Recognition of a RelE/StbE toxin by a nanobody

The surface covered by the nanobody was largely helical, with hydrophobic side chains set among lysines and glutamates and an N-terminal strand along one edge. It belonged to a RelE/StbE family mRNA interferase, the toxin of a type II toxin-antitoxin system from Bdellovibrionales.

Target sequence: MTQIRNTKKCKKRFKKDIERGLFSREDLIVLKLWAKEMEEFGPKYIEDSYEWRDHALERQWQGYRASCFSTSGRIIYKIIDEKTVEICEVERITPDHDYKK

Starting nanobody: QVQLQESGGGLVQPGGSLRLSCAASGFTIEKNTMGWFRQAPGKEREFVAASSQLFGKTNYADSVKGRFTISTDNAKNTVYLQMNSLNSGDTAVYYCAAELFYTRDYSSPENYDYWGQGTQVTVSS

Backbone model:
């Protein structure tokens, strides 16, 4: 099973962005659907799902992947193997794809 | 603006029952993880119960299993904690909390983004 974990930086930024109104209600629902699929079916399922347009990142984000939860919104994560469980560590949830700055 | 407001606390005799309410605004409880925590004087805040309707999961602390029930009314956007068979160990301020994303660890207060002001429950003979 895959277990989802958020970095402290991710949680802090996500809360701030919600308070600023940068996520639609639909965005938040789709993010929770993503979390459900990741937990139940794992990263391979997410990678193979057309709707997520999941892809590996490069350069300063080497080793991370991004899934698309809206036209511009990305959830950036990496998979860490810890003994008998895979950890999906969420590094950033951004309402636009301007995460490369 | 996300807000959580607890109510329903009070003084109750041992063996009695009480129902706490947590009215939420600024988000939909149906789509988020809702939790109850409590803090007795001189103790750390401790997990009581959590419900995630989207993930179909409900959890209780061992000390309250079989006595407490978390429930929701999505139309009123309100979470409840039914507390039965109360004893002096249940005396505490009870807090409602919400997590607007998801982690598997429902029992850690650090995973919850928003908190209510708390409502006092006192069990005395």
């Amino acid at each position: 099973m895959t277990q989802i974990r958020n970095t402290k930086k991710c949680k802090k930024r996500f809360k701030k962005d919600i308070e600023r109104g940068l996520f639609s209600r639909e965005d938040l629902i789709v993010l929770k659907l993503w979390a459900k699929e990741m937990e139940e079916f794992g990263p391979k399922y997410i990678e193979d799902s057309y709707e997520w347009r999941d892809h590996a990142l490069e350069r300063q984000w080497q080793g991370y992947r991004a899934s698309c939860f809206s036209t511009s919104g990305r959830i950036i994560y990496k998979i860490i193997d810890e003994k008998t469980v895979e950890i999906c560590e969420v590094e950033r949830i951004t309402p636009d794809h301007d995460y490369k700055k | 603006q996300v807000q959580l407001q607890e109510s329903g606390g009070g003084l109750v005799q041992p063996g009695g029952s009480l129902r706490l309410s947590c009215a939420a605004s600024g988000f939909t409880i149906e789509k988020n993880t809702m939790g109850w925590f409590r803090q007795a004087p001189g103790k750390e805040r401790e997990f009581v119960a959590a419900s995630s309707q989207l993930f179909g999961k409900t959890n209780y602390a061992d000390s309250v299993k079989g006595r407490f029930t978390i429930s929701t009314d999505n139309a009123k956007n309100t979470v409840y904690l039914q507390m039965n068979s109360l004893n002096s160990g249940d005396t505490a301020v009870y807090y409602c909390a919400a997590e607007l994303f998801y982690t598997r660890d429902y029992s850690s207060p650090e995973n919850y983004d928003y908190w209510g002001q708390g409502t006092q429950v006192t069990v005395s003979s």

Residues are numbered sequentially along each chain, without an antibody numbering scheme. The starting nanobody, which was the first working design, used all three binding loops. CDR1 met target Ile29 and Lys32, CDR2 lay along the target helix from Lys32 to Glu39, and CDR3 reached both the helices and the strand. All structures and changes in binding were computational predictions, and none was checked by experiment.

1. The first candidate, L54D/F55V, lowered predicted affinity. In CDR2, Leu54 had rested against target Lys32, and Phe55 against Ala35 and Lys36. The candidate could not be placed reliably, so its contacts were unknown. Aspartate can pair with a lysine, but both substitutions removed hydrocarbon surface, which may have mattered more.

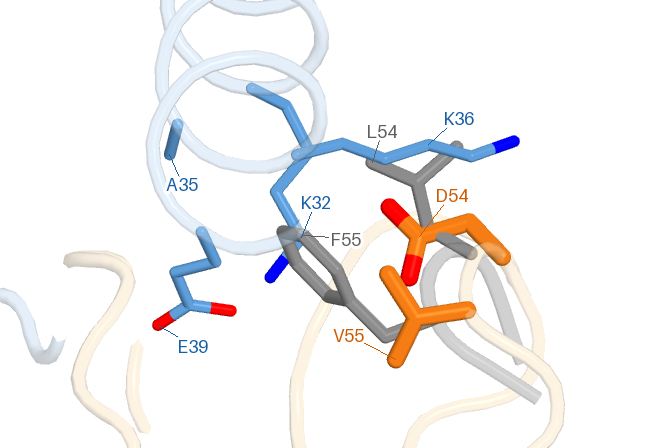
L54D/F55V beside target Lys32, Ala35, Lys36 and Glu39, with old side chains in gray, new ones in orange and target residues in blue. The close-ups each come from a single predicted structure, whose polar contacts are dashed; some don't hold up in repeat predictions, and the text doesn't count them.

2. With T103K/D113Q in CDR3, the modelled interaction became weaker. Thr103 had only grazed target Ile4 and Asn6, while Asp113 had made a salt bridge to Lys11 and a backbone hydrogen bond with Lys15. No dependable binding geometry emerged. Shifting the loop toward positive charge may have suited this lysine-rich surface poorly.

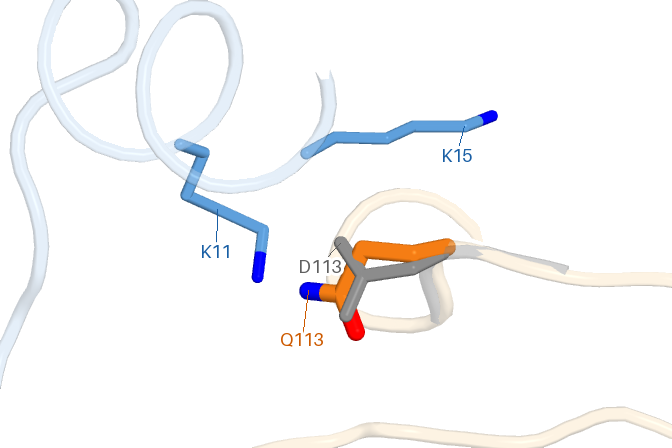
D113Q near target Lys11 and Lys15, with the candidate laid onto the earlier pose.

3. The pair L54N/L100I was predicted to be harmful. Binder Leu54 had leaned on target Lys32, and Leu100 in CDR3 had touched Ile18 and made a backbone hydrogen bond with Lys32. The new arrangement was uncertain. Either the polarity of asparagine or the branching of isoleucine next to the backbone could have disturbed the fit.

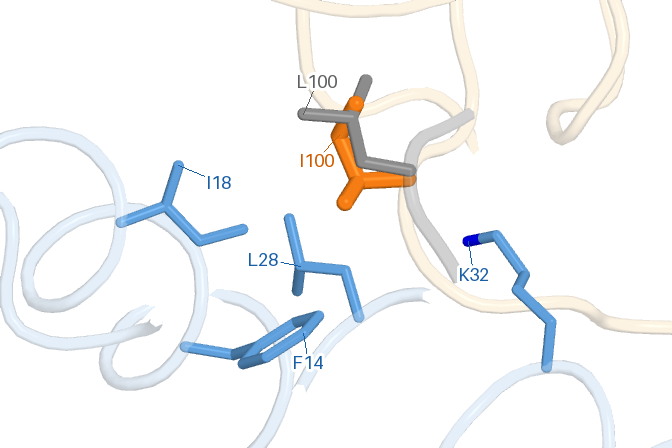
L100I among target Phe14, Ile18, Leu28 and Lys32.

4. F55W, tried alone, reduced predicted affinity. The binder's phenyl ring had lain against target Ala35 and Lys36, and the tryptophan version had no trustworthy placement. Aromatic character was apparently insufficient here, perhaps because the larger indole fitted the helix surface less well.

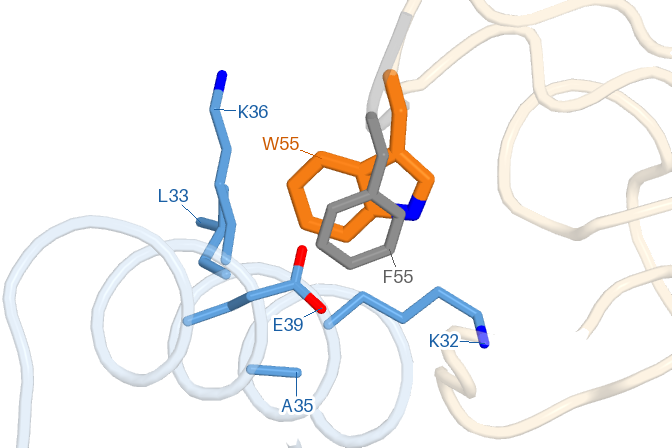
F55W beside target Lys32, Leu33, Ala35, Lys36 and Glu39.

5. E99P weakened the modelled interaction. Glu99, near the start of CDR3, had formed a salt bridge with target Lys11. Proline carries no charge and restricts the backbone, so either lost attraction or an altered loop could have been responsible. The complex was too uncertain to distinguish the two.

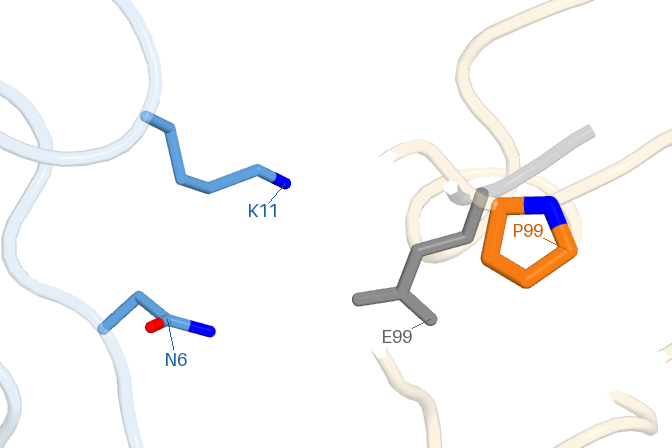
E99P near target Asn6 and Lys11.

6. Under F55M, predicted affinity fell. Methionine kept this CDR2 position hydrophobic, but whether it still reached target Ala35 and Lys36 could not be established. Together with the tryptophan result, this suggested that the size and flat shape of phenylalanine mattered.

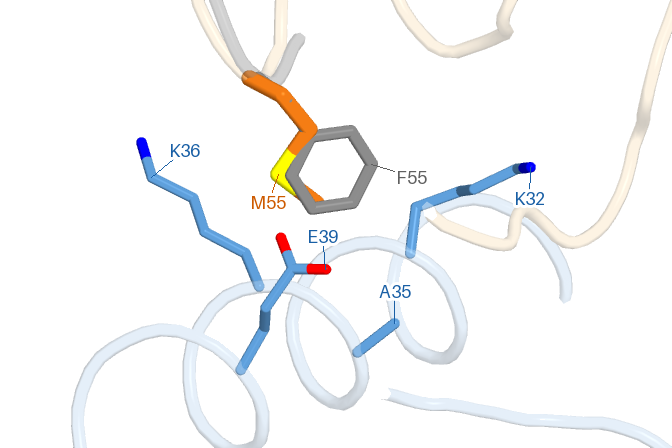
F55M beside target Lys32, Ala35, Lys36 and Glu39.

7. The substitution F101K was predicted to harm binding. Phe101 of CDR3 had occupied a mostly hydrophobic pocket formed by target Asn6, Phe14, Leu31, Trp34, Ala35, Ile75 and Ile93. The candidate found no convincing position on the toxin. Burying a lysine there would probably have stripped water from its charge without supplying an acidic partner.

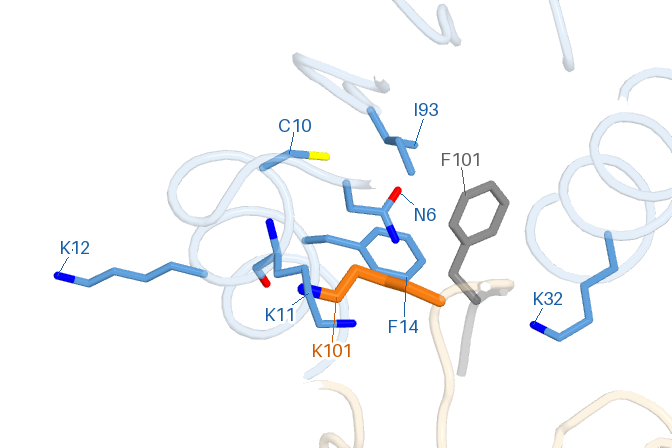
F101K, overlaid on the earlier pose, near target Asn6, Lys11, Phe14, Lys32 and Ile93.

8. N111E/Y114D made the modelled interaction weaker. Late in CDR3, Asn111 had made a backbone hydrogen bond with target Lys11, and Tyr114 had lain against Lys15. The replacement contacts could not be assigned. Acids might seem natural partners for these lysines, but any attraction may have been outweighed by the loss of the ring or by repulsion from the binder's own Glu110 and Asp113.

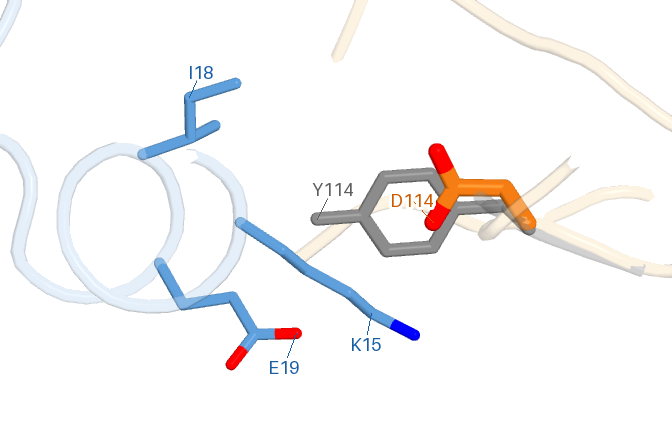
Y114D, overlaid on the earlier pose, beside target Lys15, Ile18 and Glu19.

9. Combining substitutions in two loops as F55S/L100I lowered predicted affinity. Binder Phe55 had covered target Ala35 and Lys36, and Leu100 had met Ile18. The candidate's orientation remained unresolved. Serine offered little to replace the ring, and isoleucine changed the shape presented to the target, but their effects could not be separated.

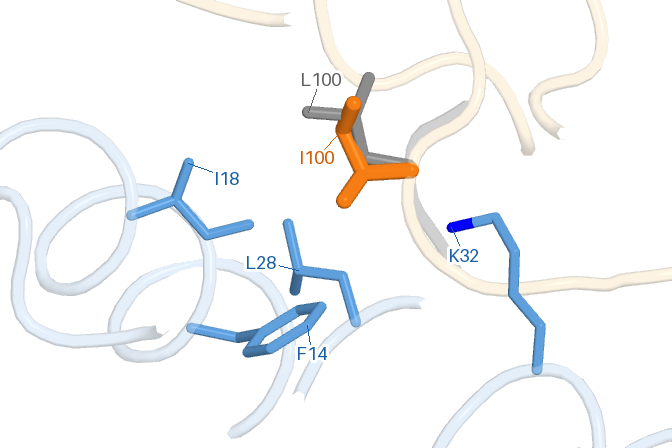
L100I with target Phe14, Ile18, Leu28 and Lys32.

10. For E99L/L100V, the predicted effect was harmful. These CDR3 neighbours had supplied a salt bridge to target Lys11 and a nonpolar contact with Ile18. Leucine could not form that bridge, and valine had a shorter reach than the residue it replaced. Both explanations remained tentative without a reliable complex.

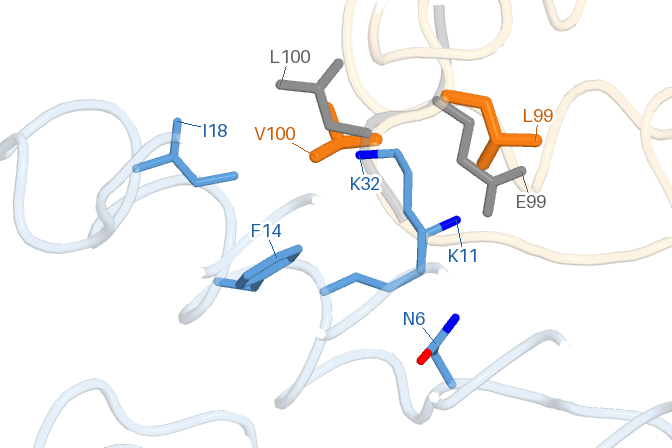
E99L/L100V near target Asn6, Lys11, Phe14, Ile18 and Lys32.

11. With F55T/F101N, predicted affinity dropped. The binder gave up one ring against target Ala35 and Lys36 and another in the pocket around Phe14 and Ile93. No clear binding mode was found, plausibly because small polar side chains were poor substitutes on two largely nonpolar patches.

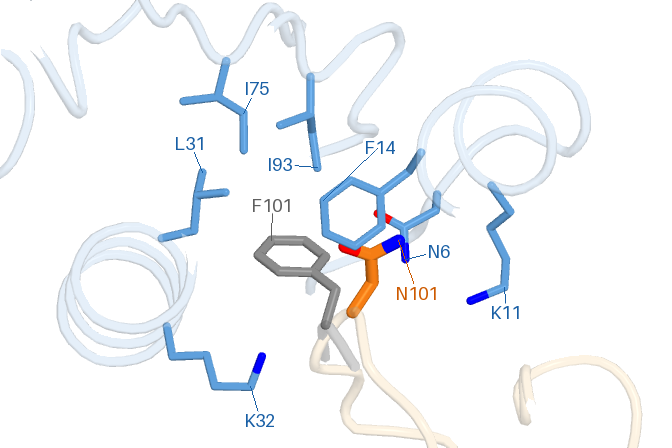
F101N, superimposed on the earlier pose, among target Asn6, Phe14, Leu31, Ile75 and Ile93.

12. F101T/Y102E gave a weaker modelled interaction. Next to the pocket residue Phe101, binder Tyr102 had contacted target Ile4, Ala35 and Glu39, hydrogen bonding to the last. The new contacts were indeterminate. Threonine would probably have underfilled the pocket, while glutamate would have brought a like charge toward target Glu39.

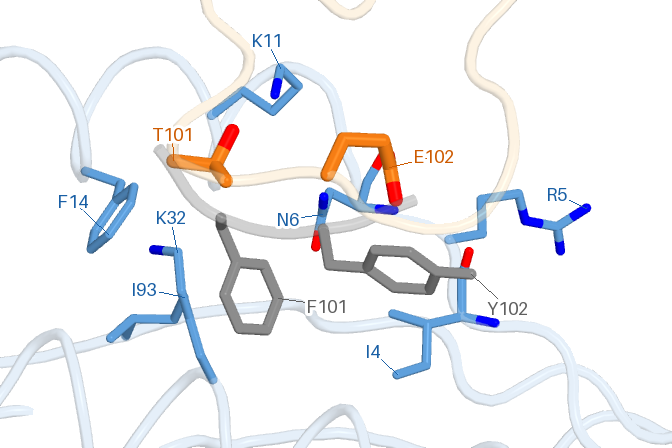
F101T/Y102E, superimposed on the earlier pose, near target Ile4, Asn6, Phe14 and Ile93.

13. The candidate L100P/F101Y lost predicted affinity. Binder Leu100 had made a backbone hydrogen bond with target Lys32, and Phe101 had sat against Phe14 and Ile93. Proline might have distorted the loop, or the tyrosine hydroxyl might have lacked a partner in the pocket. The modelled placement was too doubtful to decide.

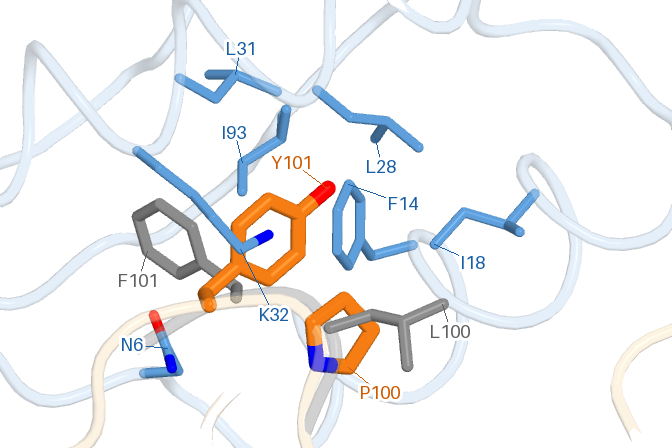
L100P/F101Y, laid onto the earlier pose, among target Phe14, Ile18, Leu31, Lys32 and Ile93.

14. On its own, L100D was predicted to be harmful. It put a carboxylate where the binder's leucine had touched target Ile18, and left the binding geometry undefined. Despite the nearby target Lys32, this site seemed to prefer a nonpolar side chain. The starting sequence remained the working design.

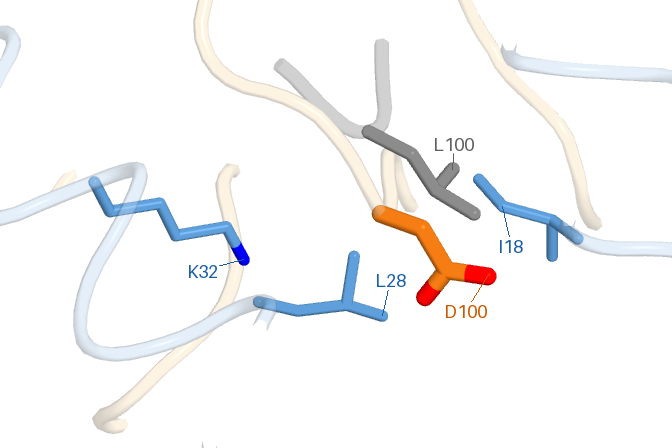
L100D beside target Ile18, Leu28 and Lys32.

15. With K31L in CDR1, predicted affinity rose sharply, and the candidate became the working design. Lys31 had touched target Ile29, whereas leucine lay against Arg25, Leu28 and Ile29. Elsewhere, binder Tyr102 gained contact with target Lys36, and binder Asp113 settled against target Lys15. Because the substitution came alone, the gain could be assigned to it. Leucine probably matched the aliphatic patch better, and it also removed a positive charge from the neighbourhood of target Arg25 and Lys32.

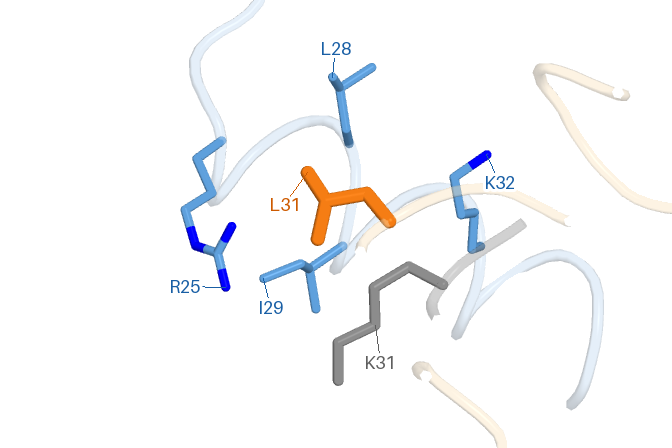
K31L beside target Arg25, Leu28, Ile29 and Lys32.

16. Added to that design, F101D/D113W made the modelled interaction far weaker and was not retained. Binder Phe101 had filled the pocket lined by target Phe14, Leu31, Ala35 and Ile93, while binder Asp113 had engaged target Lys11 and Lys15. Neither new side chain could be located with confidence. A charge in the pocket was a likely cost, as with lysine earlier, although the tryptophan's share was unknown.

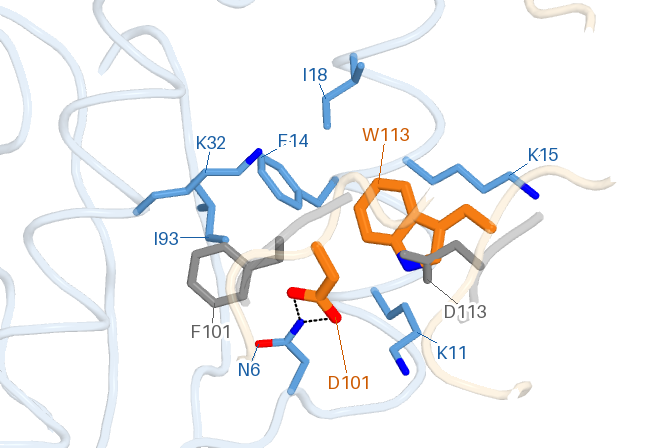
F101D/D113W near target Asn6, Lys11, Phe14, Lys15 and Ile93.

17. Y102K/E110W lowered predicted affinity, leaving the working design unchanged. Binder Tyr102 had fitted against target Ile4, Ala35, Lys36 and Glu39, with a hydrogen bond to Glu39. Lysine only skimmed Ile4, Lys32 and Glu39 and formed no salt bridge. Binder position 110 made marginal contact with target Lys11 both before and after. Binder Phe101 traded contact with target Asn6 for Ile4 and Trp34, and binder Arg104 gained a backbone hydrogen bond with Glu39, but binder Asn32 and Leu100 lost their hydrogen bonds to target Lys32. Loss of the tyrosine's broad contact seemed the likelier cause, though it was not tested separately.

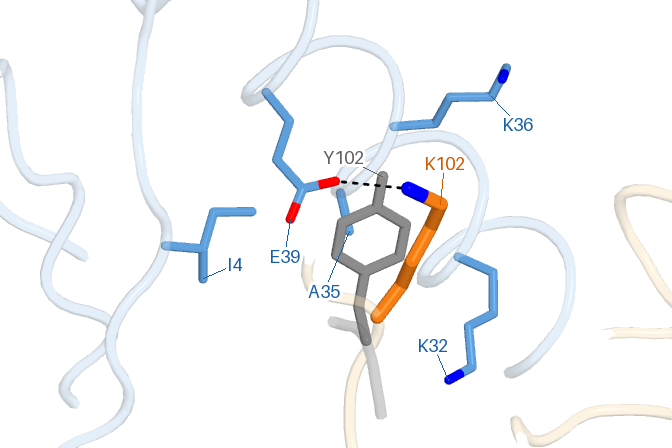
Y102K among target Ile4, Lys32, Ala35, Lys36 and Glu39.

18. R104S/D113Y was predicted to be helpful, and both substitutions joined K31L in the working design. Each removed a CDR3 salt bridge, Arg104 to target Glu39 and Asp113 to target Lys11. Ser104 instead touched target Gln3, hydrogen bonded to Glu39 and bound the backbone of Ile4 through both its own backbone and its hydroxyl. Tyr113 lay against target Lys11 and Lys15. Binder Tyr102 gained a backbone hydrogen bond with target Asn6, and Asn111 a hydrogen bond to Lys11, while binder Asn32 and Phe101 lost theirs to target Lys32. The small serine may have let the loop approach the strand, and the tyrosine may have exploited the lysines' hydrocarbon stems. Which contributed more was unresolved.

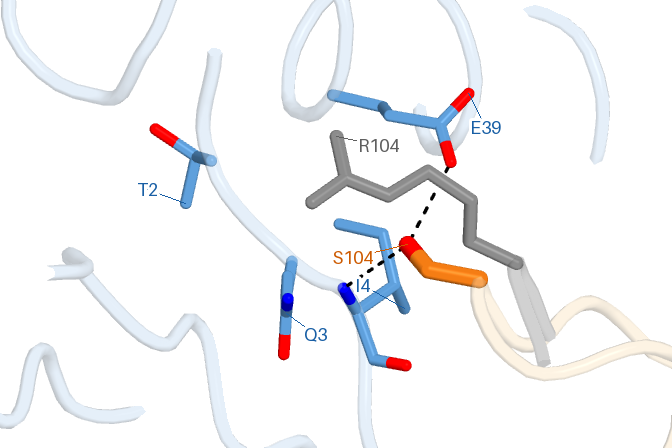
R104S near target Thr2, Gln3, Ile4 and Glu39, with the earlier binder laid onto the candidate's pose.

19. L54F/F101L strengthened the modelled interaction, and both substitutions were kept. In CDR2, Phe54 preserved the contact with target Lys32 and extended it to Leu33. In the pocket, Leu101 still met target Phe14 and Ile93 and added Asn6, but gave up Leu31, Ala35 and Ile75. Binder Phe55 gained contact with target Ala35, and binder Thr103 hydrogen bonded to the backbone of target Ile4, while a salt bridge from binder Glu30 to target Arg25 disappeared. Wider coverage of the helix may have offset a smaller pocket residue, or leucine may have helped CDR3 settle against the strand. In this pairing, at least, the pocket did not require a ring.

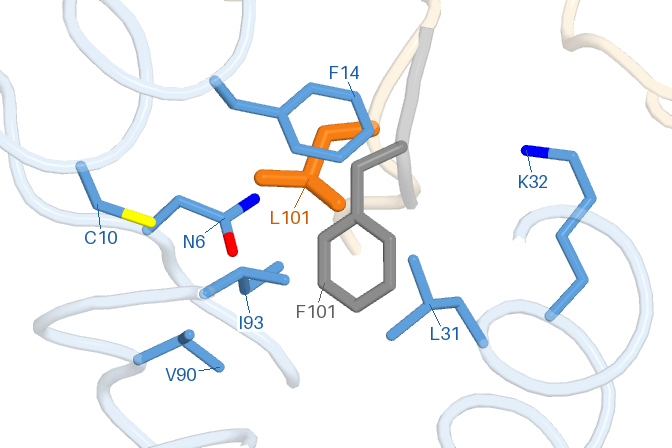
F101L among target Asn6, Cys10, Phe14, Leu31, Val90 and Ile93.

The best design overall carried K31L/L54F/F101L/R104S/D113Y. Its predicted binding was far better than that of the starting nanobody, and its interface was modelled with confidence.

Final nanobody: QVQLQESGGGLVQPGGSLRLSCAASGFTIELNTMGWFRQAPGKEREFVAASSQFFGKTNYADSVKGRFTISTDNAKNTVYLQMNSLNSGDTAVYYCAAELLYTSDYSSPENYYYWGQGTQVTVSS

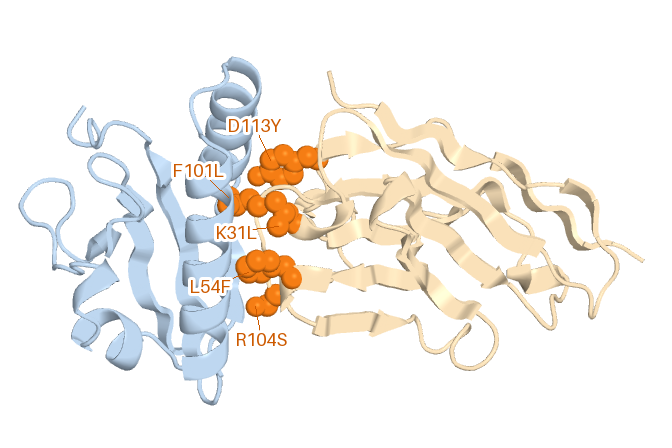
The whole final complex, with the target in pale blue, the binder in pale orange and side chains that differ from the start as orange spheres.

Against the target's helices, the predictions favored hydrophobic side chains. The clearest case was leucine at binder position 31, beside target Ile29. In CDR2 they favored phenylalanine at 54, seen only together with F101L, and phenylalanine at 55, where every candidate with a replacement fared worse. Binder Lys57 retained its salt bridge to target Glu39 but was never varied.

In CDR3, the predictions favored leucine at 100, leucine or phenylalanine at 101 against target Phe14 and Ile93, and tyrosine at 102 between target Ile4 and Glu39. As a pair, they also favored serine at 104 for hydrogen bonding to the strand and tyrosine at 113 across target Lys11, Phe14 and Lys15. Binder Asn111 and Tyr114 were best retained, as was Glu99, although its salt bridge was not among the final contacts.

The changes to avoid, by the same predictions, were charges at binder positions 100 and 101, proline at 99 and any reshaping of Phe55. Paired substitutions also cautioned against small polar residues at 54 and 101 and charges at 102. Although this surface was rich in lysine, no candidate that added an acid improved predicted binding. The favored designs laid nonpolar groups along those lysines and made hydrogen bonds to the neighbouring strand.